# Minibinder design against a Clostridiales Sce7726 family protein

The binder covers a patch of the Sce7726 family protein from Clostridiales bacterium made of neighbouring strands, a short helix, their flanking loops and the amino terminus. The starting design is a helical minibinder of 79 residues that lays mainly its third helix across this surface. Every structure and binding outcome here comes from computation rather than experiment.

Target sequence: MLENDWKLRRDGPLLRDALCEFFECRYGKIRFLEEKNIGKVRADMLAVLPDGLLGIEIKSHSDGYERLKKQTQGYDTFCNLNFLCVGSIHIRAAEHVPSHWGILSMTVREGVRFEVLREPVENPNCKLMRQTELLWRGELAAILKSQNLPRYEGKSKKFICTKLCEKLPPDILRPLICDRLFERDYTRYRDSDPM

Starting binder sequence: MSERERLVAEMKAAVVEKFAEFEALGGKLSPEDEGDAREIIKDDLDVIANPATSMEIARIYGVALRNFLEELVAAARQQ

The two are predicted to dock like this:
């Protein structure tokens, strides 16, 4: 019984399928990115929503709370909303994430079940610039074109991301970022070097 | 009776009820697993009962404890 929590993490596809189904019921059509590097941490899961990113940290058995602090700082830099997903024996971890994080309880009873114990609220620490940096150069170019902005040929990716954040309000730019992440062809890019 | 006191009483009753159900289904824990389960239960009850714990956190712990007990019973059904 006590082993079921970490066996489910070791058998990640089952847990991830259940999480995908749960969040699709709550947020509608979404796209998940698994094991995505976001700054200096790697997110267990990111859900791409129409107008924002949802981070999902899955608490493993007996991790130290200093590691959890580093993880939450990474998620808070990139995600508009964040959930901590915990099994019943790890509920103490809920006291170690910011109050704006949601708490999702995971139980194993005739399959994996989820219960929202605390709803997330908008993350005050989210950085639009960091979200913009998640895009590939070609995706940034597509946004520039669609918004009738200069191509900035010869400029760094960082320069282009900076210009997008300067020229476009967040309520315009963020949905465009999310559209690109949602539509991204991950199989094609894996076969070639990022630009 | 305060909301905290009511919640503590509810959870203590749930522990008794769910362990009885677990045993009735033929469930059995090793001495180590039973010790671990009892420690989890005690720690959760201590948090709920602590006046310094906000009622929001106490309710979260209450749901987690109930879910733990239900997972225990569900495991016995699968034996």
């Amino acid at each position: 019984m006590l082993e079921n929590d970490w066996k489910l993490r070791r058998d990640g596809p089952l847990l991830r399928d259940a999480l995908c189904e749960f969040f699709e019921c709550r947020y509608g059509k979404i796209r998940f990115l698994e094991e995505k590097n976001i700054g200096k941490v790697r997110a267990d899961m990111l859900a791409v929503l129409p107008d924002g990113l949802l981070g999902i940290e899955i608490k493993s058995h007996s991790d130290g709370y200093e590691r959890l602090k580093k993880q939450t700082q990474g998620y808070d830099t990139f995600c508009n909303l964040n959930f901590l997903c915990v099994g019943s024996i790890h509920i103490r971890a809920a006291e170690h994430v910011p109050s704006h994080w949601g708490i999702l309880s995971m139980t194993v009873r005739e399959g994996v079940r989820f219960e929202v114990l605390r709803e997330p609220v908008e993350n005050p620490n989210c950085k639009l610039m960091r979200q913009t940096e998640l895009l590939w150069r070609g995706e940034l170019a597509a946004i520039l074109k669609s918004q009738n902005l200069p191509r900035y040929e010869g400029k760094s990716k960082k320069f282009i991301c900076t210009k997008l954040c300067e020229k476009l309000p967040p309520d315009i730019l963020r949905p465009l970022i999310c559209d690109r992440l949602f539509e991204r062809d991950y199989t094609r890019y894996r076969d070639s070097d990022p630009m | 009776m305060s909301e905290r006191e009511r919640l503590v009483a509810e959870m203590k009753a749930a522990v008794v009820e769910k362990f009885a159900e677990f045993e009735a289904l033929g469930g059995k824990l090793s001495p180590e697993d039973e010790g671990d389960a009892r420690e989890i239960i005690k720690d959760d009850l201590d948090v709920i009962a602590n006046p310094a714990t906000s009622m929001e956190i106490a309710r979260i712990y209450g749901v987690a404890l109930r879910n733990f007990l239900e997972e225990l019973v569900a495991a016995a059904r699968q034996q």

Each round mutates the current lead, the best design so far, and is compared with it. Residues belong to the binder unless marked as the target's.

## Round 1

Engineered into the starting design, methionine in place of Ile57 and arginine in place of Gln78 are predicted to tighten binding. Both lie in helix 3. Gln78 only grazes target Glu110, whereas the long, positive arginine forms a salt bridge with target Asp5. Met57 brushes target Ala94 and Glu95 as well as Arg118, which isoleucine already skims. The bridge may help, but neither mutation is tested alone. Both carry forward in the new lead.

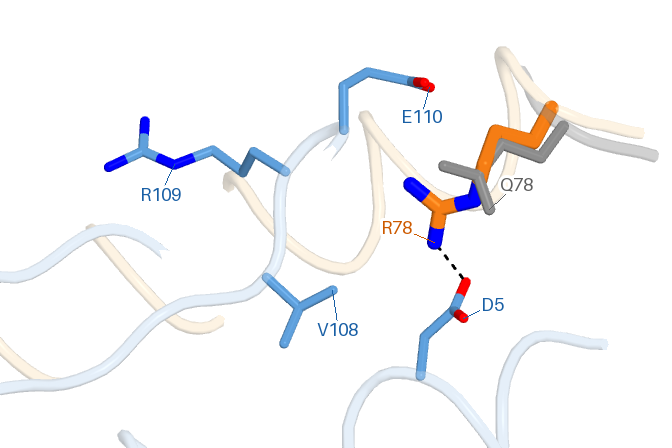
Arginine in place of Gln78 near target Asp5, Arg109 and Glu110, with the old side chain gray, the new one orange and target residues blue. Here and below, any dashes link polar atoms that lie close in one sampled model; the text goes by what most predictions agree on, which may be fewer bonds.

## Round 2

With tryptophan in place of Phe22, tyrosine in place of Glu71 and histidine in place of Arg78, the complex is predicted to form far less readily. No reliable pose emerges. In the lead, Phe22 of helix 1 hardly reaches the target, but Glu71 of helix 3 hydrogen-bonds to target Ser88 and the Val108 backbone while resting against Thr107. A bulky ring may not fit that polar site, though Arg78's bridge is also removed.

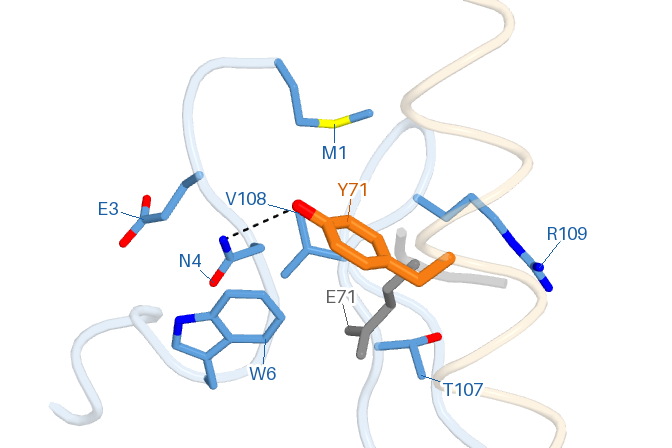
Tyrosine in place of Glu71, with target Met1, Thr107, Val108 and Arg109.

## Round 3

Compared with the current lead, the binder carrying tyrosine in place of Ile60 and methionine in place of Leu72 shows a large loss of predicted affinity. The model cannot place it with confidence. Within helix 3, Leu72 is peripheral, while Ile60 sits against target Ile91 and Leu117. Crowding of that hydrophobic patch by tyrosine is a plausible cause.

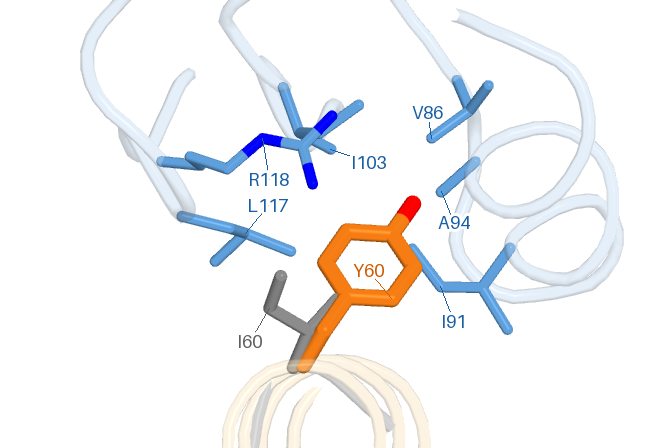
Tyrosine in place of Ile60, laid onto the earlier pose, with target Ile91, Leu117 and Arg118.

## Round 4

Serine in place of Asp36, arginine in place of Ala64 and histidine in place of Arg78 leave the design a much weaker predicted binder. Its pose is uncertain. The mutations remove two salt bridges, from Asp36 in helix 2 to target Lys7 and from Arg78 to target Asp5. They also put a long, charged side chain where alanine meets target Ile91, which probably offers little room.

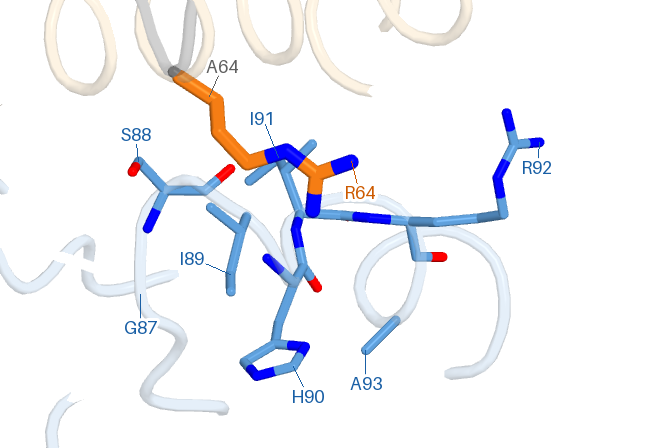
Arginine in place of Ala64, laid onto the earlier pose, with target Ser88, Ile89 and Ile91.

## Round 5

As a result of tryptophan in place of Tyr61 and tyrosine in place of Arg78, much predicted affinity is lost. Trp61, in helix 3, still covers target Ile91, Arg92 and Glu95 but lacks tyrosine's hydrogen bond to Glu95. Tyr78 trades the bridge with target Asp5 for packing against Glu110, and Ala75 leaves target Leu2. Either mutation could be responsible.

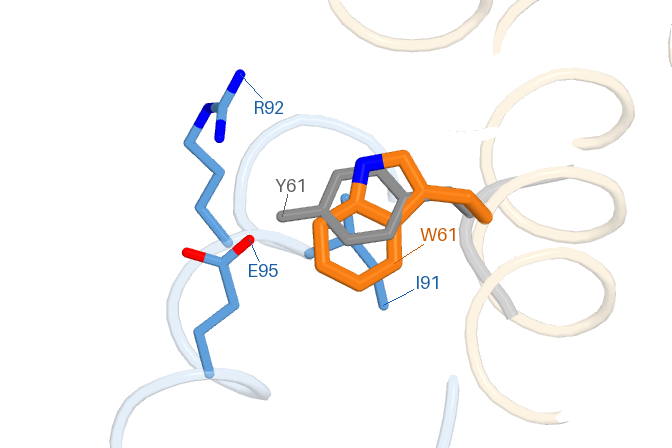
Tryptophan in place of Tyr61, with target Ile91, Arg92 and Glu95.

## Round 6

Introduced alone, leucine in place of Tyr61 loosens predicted binding. Leucine keeps target Ile91 but loses Arg92 and Glu95. Further along the helix, Asn67 loses its hydrogen bond to target Ser105, and Glu70 its salt bridge to target Arg109. Helix 2 gains packing against target Trp6 and Arg92 without making up the difference. A broad ring at 61 may help seat helix 3.

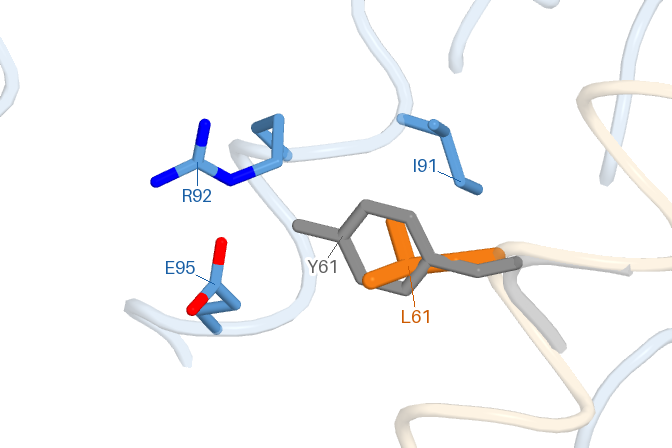
Leucine in place of Tyr61, with target Ile91, Arg92 and Glu95.

## Round 7

Upon placing threonine at Glu56, arginine at Glu71 and arginine at Ala75, the modelled complex forms far less readily. No dependable pose is found. These helix 3 mutations remove Glu56's salt bridge to target Arg118, reverse the charge at Glu71's hydrogen-bonding site and add bulk against target Leu2. The added positive charge may be unwelcome near the target's arginines, but the effects cannot be separated.

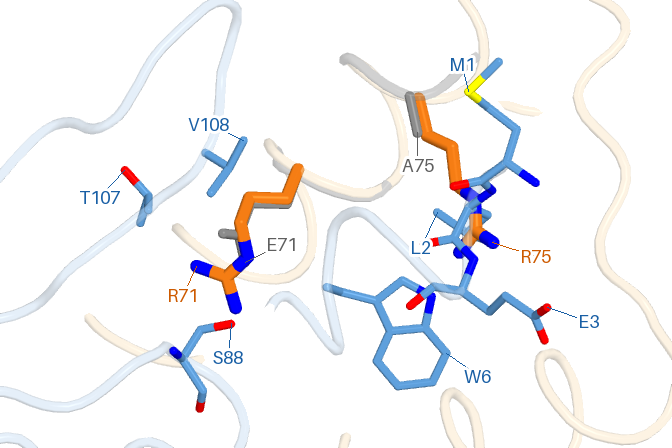
Arginine in place of both Glu71 and Ala75, laid onto the earlier pose, with target Leu2, Ser88, Thr107 and Val108.

## Round 8

Relative to the current lead, the binder with tyrosine in place of Phe68 shows essentially no change in predicted affinity. Phenylalanine, in helix 3, touches target Trp6 and Ile89, and tyrosine keeps only Ile89. The extra hydroxyl seems tolerated and the Trp6 contact dispensable. The lead retains Phe68.

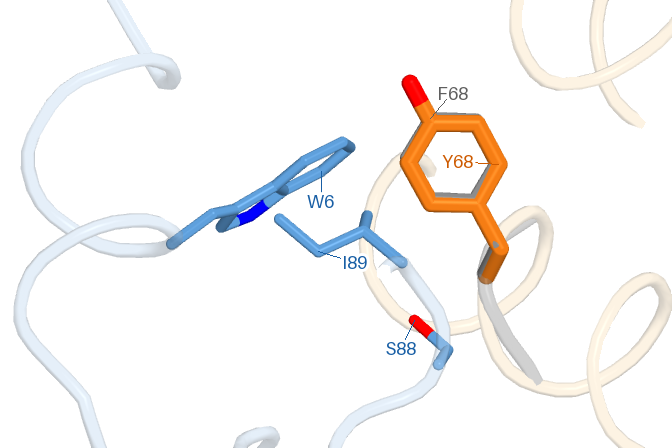
Tyrosine in place of Phe68, with target Trp6, Ser88 and Ile89.

## Round 9

Threonine in place of Asp43, leucine in place of Val47 and glycine in place of Ala64 leave the design about as good a predicted binder. The two helix 2 positions go from glancing contacts to packing against target Arg92. Glycine, lacking alanine's methyl, only skims target Ile91, while Tyr61 loses packing against target Glu95 and Ala75 against target Leu2. Gains and losses may cancel, and none of the mutations is kept.

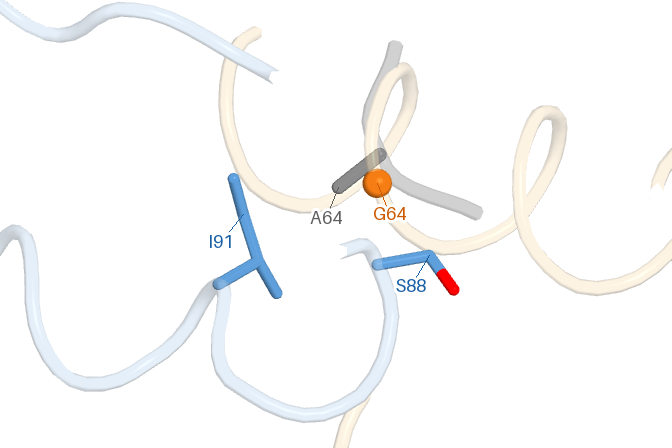
Glycine in place of Ala64, with target Ser88 and Ile91.

## Round 10

With leucine in place of Ala37, tyrosine in place of Met57 and leucine in place of Val63, predicted affinity falls sharply. Yet Leu37 in helix 2 gains target Ile89, Tyr57 lies against target Ala94 and Glu95 and hydrogen-bonds to Arg118, and Leu63 keeps target Leu117. Asn67 does lose its bond to target Ser105. The larger side chains might displace helix 3, but the contacts explain so large a drop poorly.

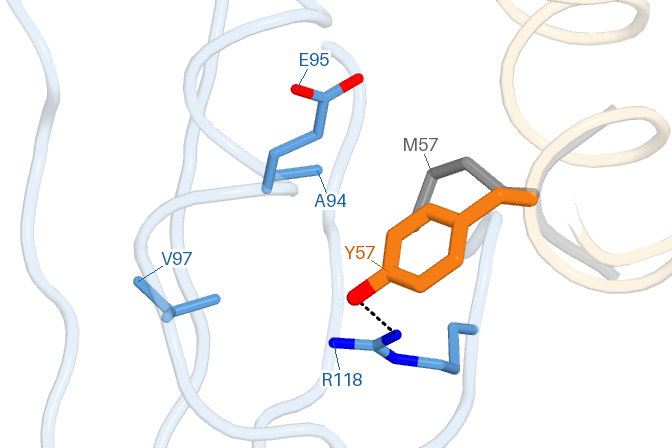
Tyrosine in place of Met57, with target Ala94, Glu95 and Arg118.

## Round 11

Built into the current lead, phenylalanine in place of Tyr61 and tyrosine in place of Phe68 roughly preserve predicted binding. Phe61 covers target Ile91, Arg92 and Glu95 without the hydrogen bond, and Tyr68 behaves as in round 8. The ring at 61 therefore seems to matter more than its hydroxyl, and the missing bond alone is unlikely to explain round 5. The lead is unchanged.

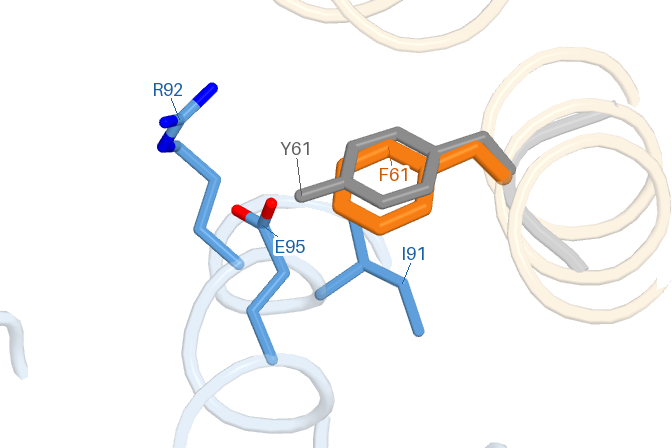
Phenylalanine in place of Tyr61, with target Ile91, Arg92 and Glu95.

## Round 12

With lysine in place of Ile40, the complex is expected to form about as readily. This helix 2 position loses target Trp6, keeps Ile89 and gains a hydrogen bond to the target's Ser88 backbone. Lysine's hydrocarbon stem can apparently stand in for isoleucine while its amine finds a polar partner. Ile40 stays in the lead.

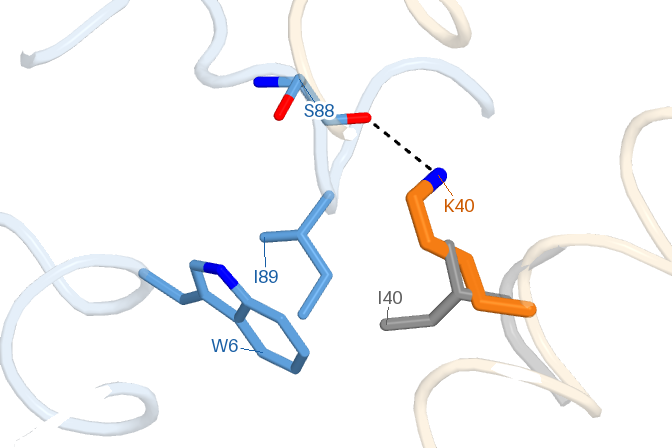
Lysine in place of Ile40, with target Trp6, Ser88 and Ile89.

## Round 13

Against the current lead, the binder carrying arginine in place of Leu29, glutamate in place of Asp33 and isoleucine in place of Glu56 shows a steep loss of predicted affinity. Loop residue 29 lets go of target Leu2. Position 33 in helix 2 escapes the like charge of target Glu3 but exchanges a bridge to Lys7 for contact with Met1. The bridges from Glu56 to target Arg118 and Glu70 to target Arg109 also vanish, so lost charge pairing probably contributes.

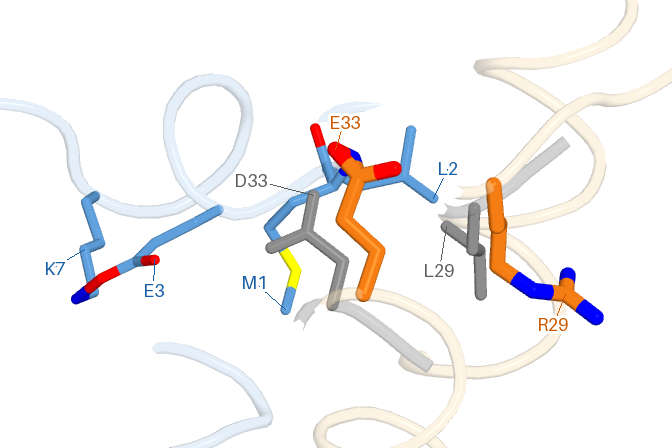
Glutamate in place of Asp33 and arginine in place of Leu29, with target Met1, Leu2, Glu3 and Lys7.

## Round 14

Histidine in place of Phe68 leaves the design a stronger predicted binder. The smaller, more polar ring keeps target Ile89 and gives up Trp6. Ala75 also loses target Leu2, and Arg78 its bridge to target Asp5, suggesting that this bridge is not essential. Since contacts are only lost, they do not explain the gain. His68 enters the lead.

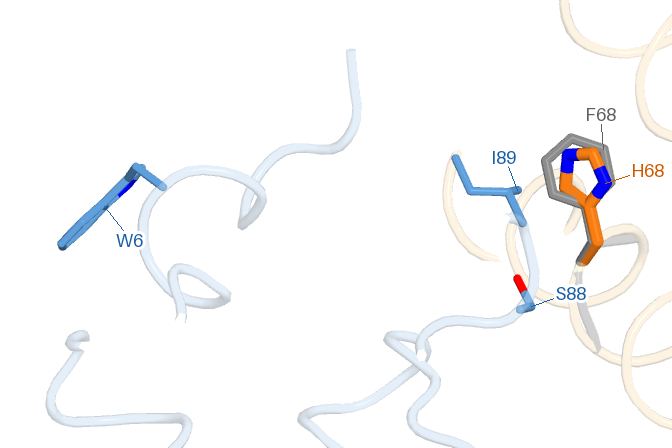
Histidine in place of Phe68, with target Trp6, Ser88 and Ile89.

## Round 15

As a result of arginine in place of Glu34, alanine in place of Val63 and phenylalanine in place of His68, predicted affinity is gained. Position 34 in helix 2 has no lasting target contact before or after. Ala63 still meets target Leu117, and Phe68 touches target Leu2 as well as Ile89. Because Phe68 is a reversion, the advance over the round 1 lead comes from Arg34, Ala63 or both, perhaps because alanine lets the helix settle closer. All three carry forward.

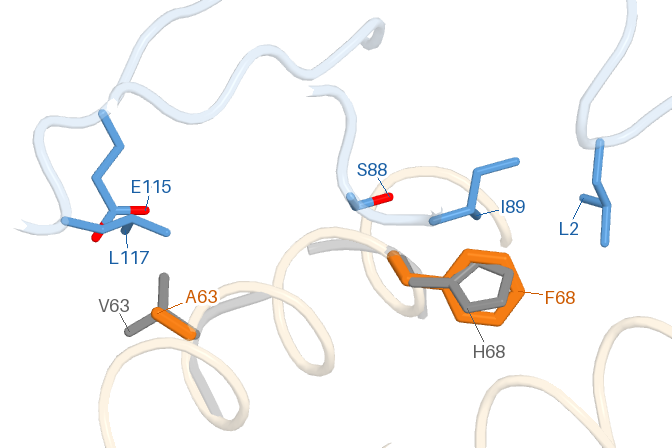
Phenylalanine in place of His68 and alanine in place of Val63, with target Leu2, Ile89 and Leu117.

## Round 16

Engineered into the current lead, isoleucine in place of Ala63, glutamate in place of Phe68 and glutamine in place of Glu70 greatly loosen predicted binding. The binder finds no convincing pose. The mutations add bulk against target Leu117, put a charge beside hydrophobic target Leu2 and Ile89, and neutralize the partner of target Arg109. Each could do harm.

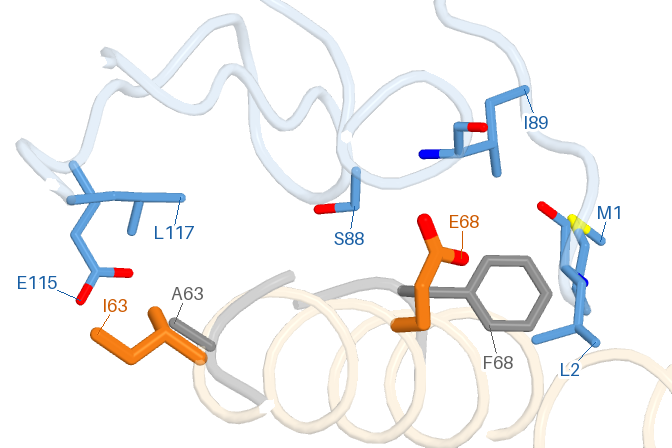
Glutamate in place of Phe68 and isoleucine in place of Ala63, with target Leu2, Ile89 and Leu117.

## Round 17

With valine in place of Phe68, the complex is predicted to form less readily. Valine touches target Ser88 and Ile89 but misses Leu2. Asn67 loses its hydrogen bond to target Ser105, and Glu71 its bond to target Ser88. Since phenylalanine, tyrosine and histidine all serve here, a flat ring may support these neighbouring bonds better than a short, branched side chain.

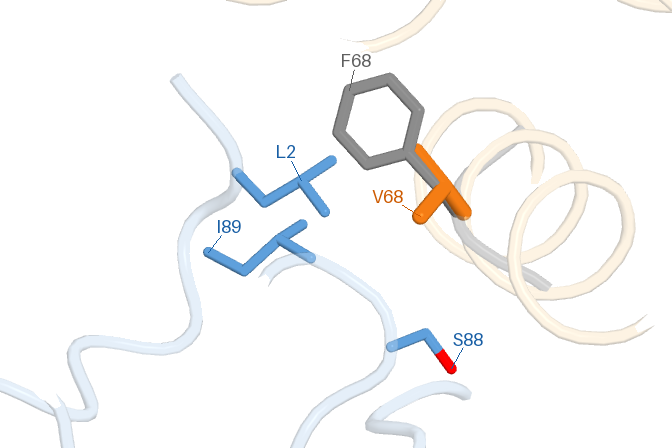
Valine in place of Phe68, with target Leu2, Ser88 and Ile89.

## Round 18

In comparison to the current lead, the binder with lysine in place of Met57 and tyrosine in place of Glu71 shows a large loss of predicted affinity. Lys57 bridges to target Glu95 but loses Ala94, and Glu56 loses its bridge to target Arg118. Tyr71 abandons glutamate's hydrogen bonds, instead bonding to the target's Met1 backbone and packing against its amino terminus and Val108. These new contacts seem poor substitutes, although neither mutation is isolated.

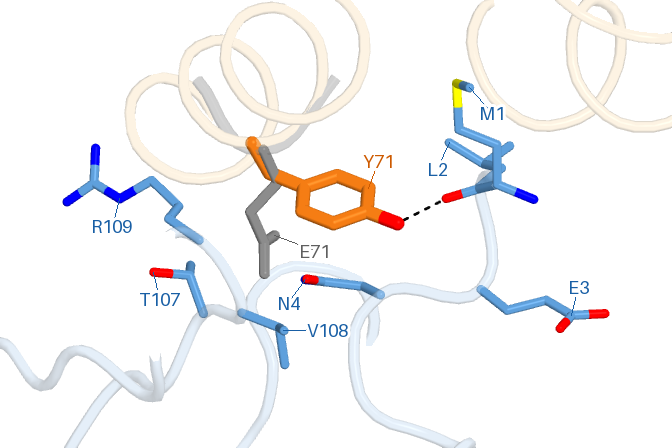
Tyrosine in place of Glu71, with target Met1, Leu2, Asn4 and Val108.

## What the target wants from a binder

The best design is the round 15 lead, which adds Arg34, Met57, Ala63 and Arg78 to the starting design. It has a confidently modelled interface and far better predicted binding than the start.

Final binder sequence: MSERERLVAEMKAAVVEKFAEFEALGGKLSPEDRGDAREIIKDDLDVIANPATSMEMARIYGAALRNFLEELVAAARRQ

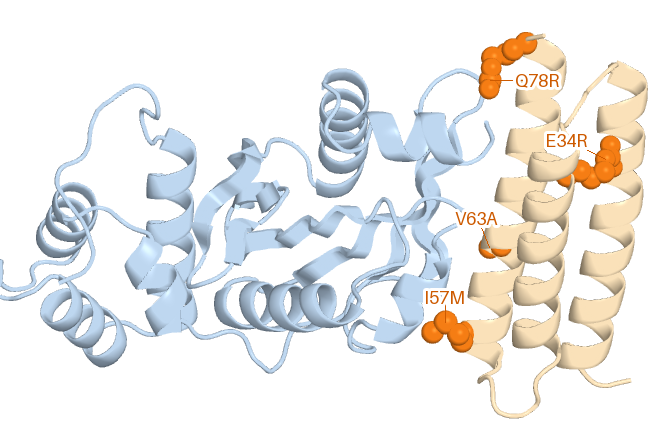
The final complex, with the target pale blue, the binder pale orange and side chains that differ from the start as orange spheres.

The predictions favor a close-fitting helix 3 with a hydrophobic centre. Ile60 covers target Ile91 and Leu117, small residues at 63 and 64 lie against the same pair, and Met57 meets target Ala94 and Glu95. Position 61 prefers tyrosine or phenylalanine over target Ile91, and 68 prefers a ring against target Ile89. Position 40 reaches that same residue with isoleucine or lysine.

Around this centre, the predictions favor keeping the polar partners: Glu56 with target Arg118, Asn67 with target Ser105 and Glu115, Glu70 with target Arg109, and Glu71 with target Ser88 and the Val108 backbone. Arg78 ends up hydrogen-bonded to the target's Arg109 backbone.

They disfavor leucine at 61 and valine at 68, both tested alone. Extra bulk at 60, 63 or 64 and replacement of Glu56, Glu70, Glu71 or Arg78 also look risky, though that evidence comes only from combined mutations.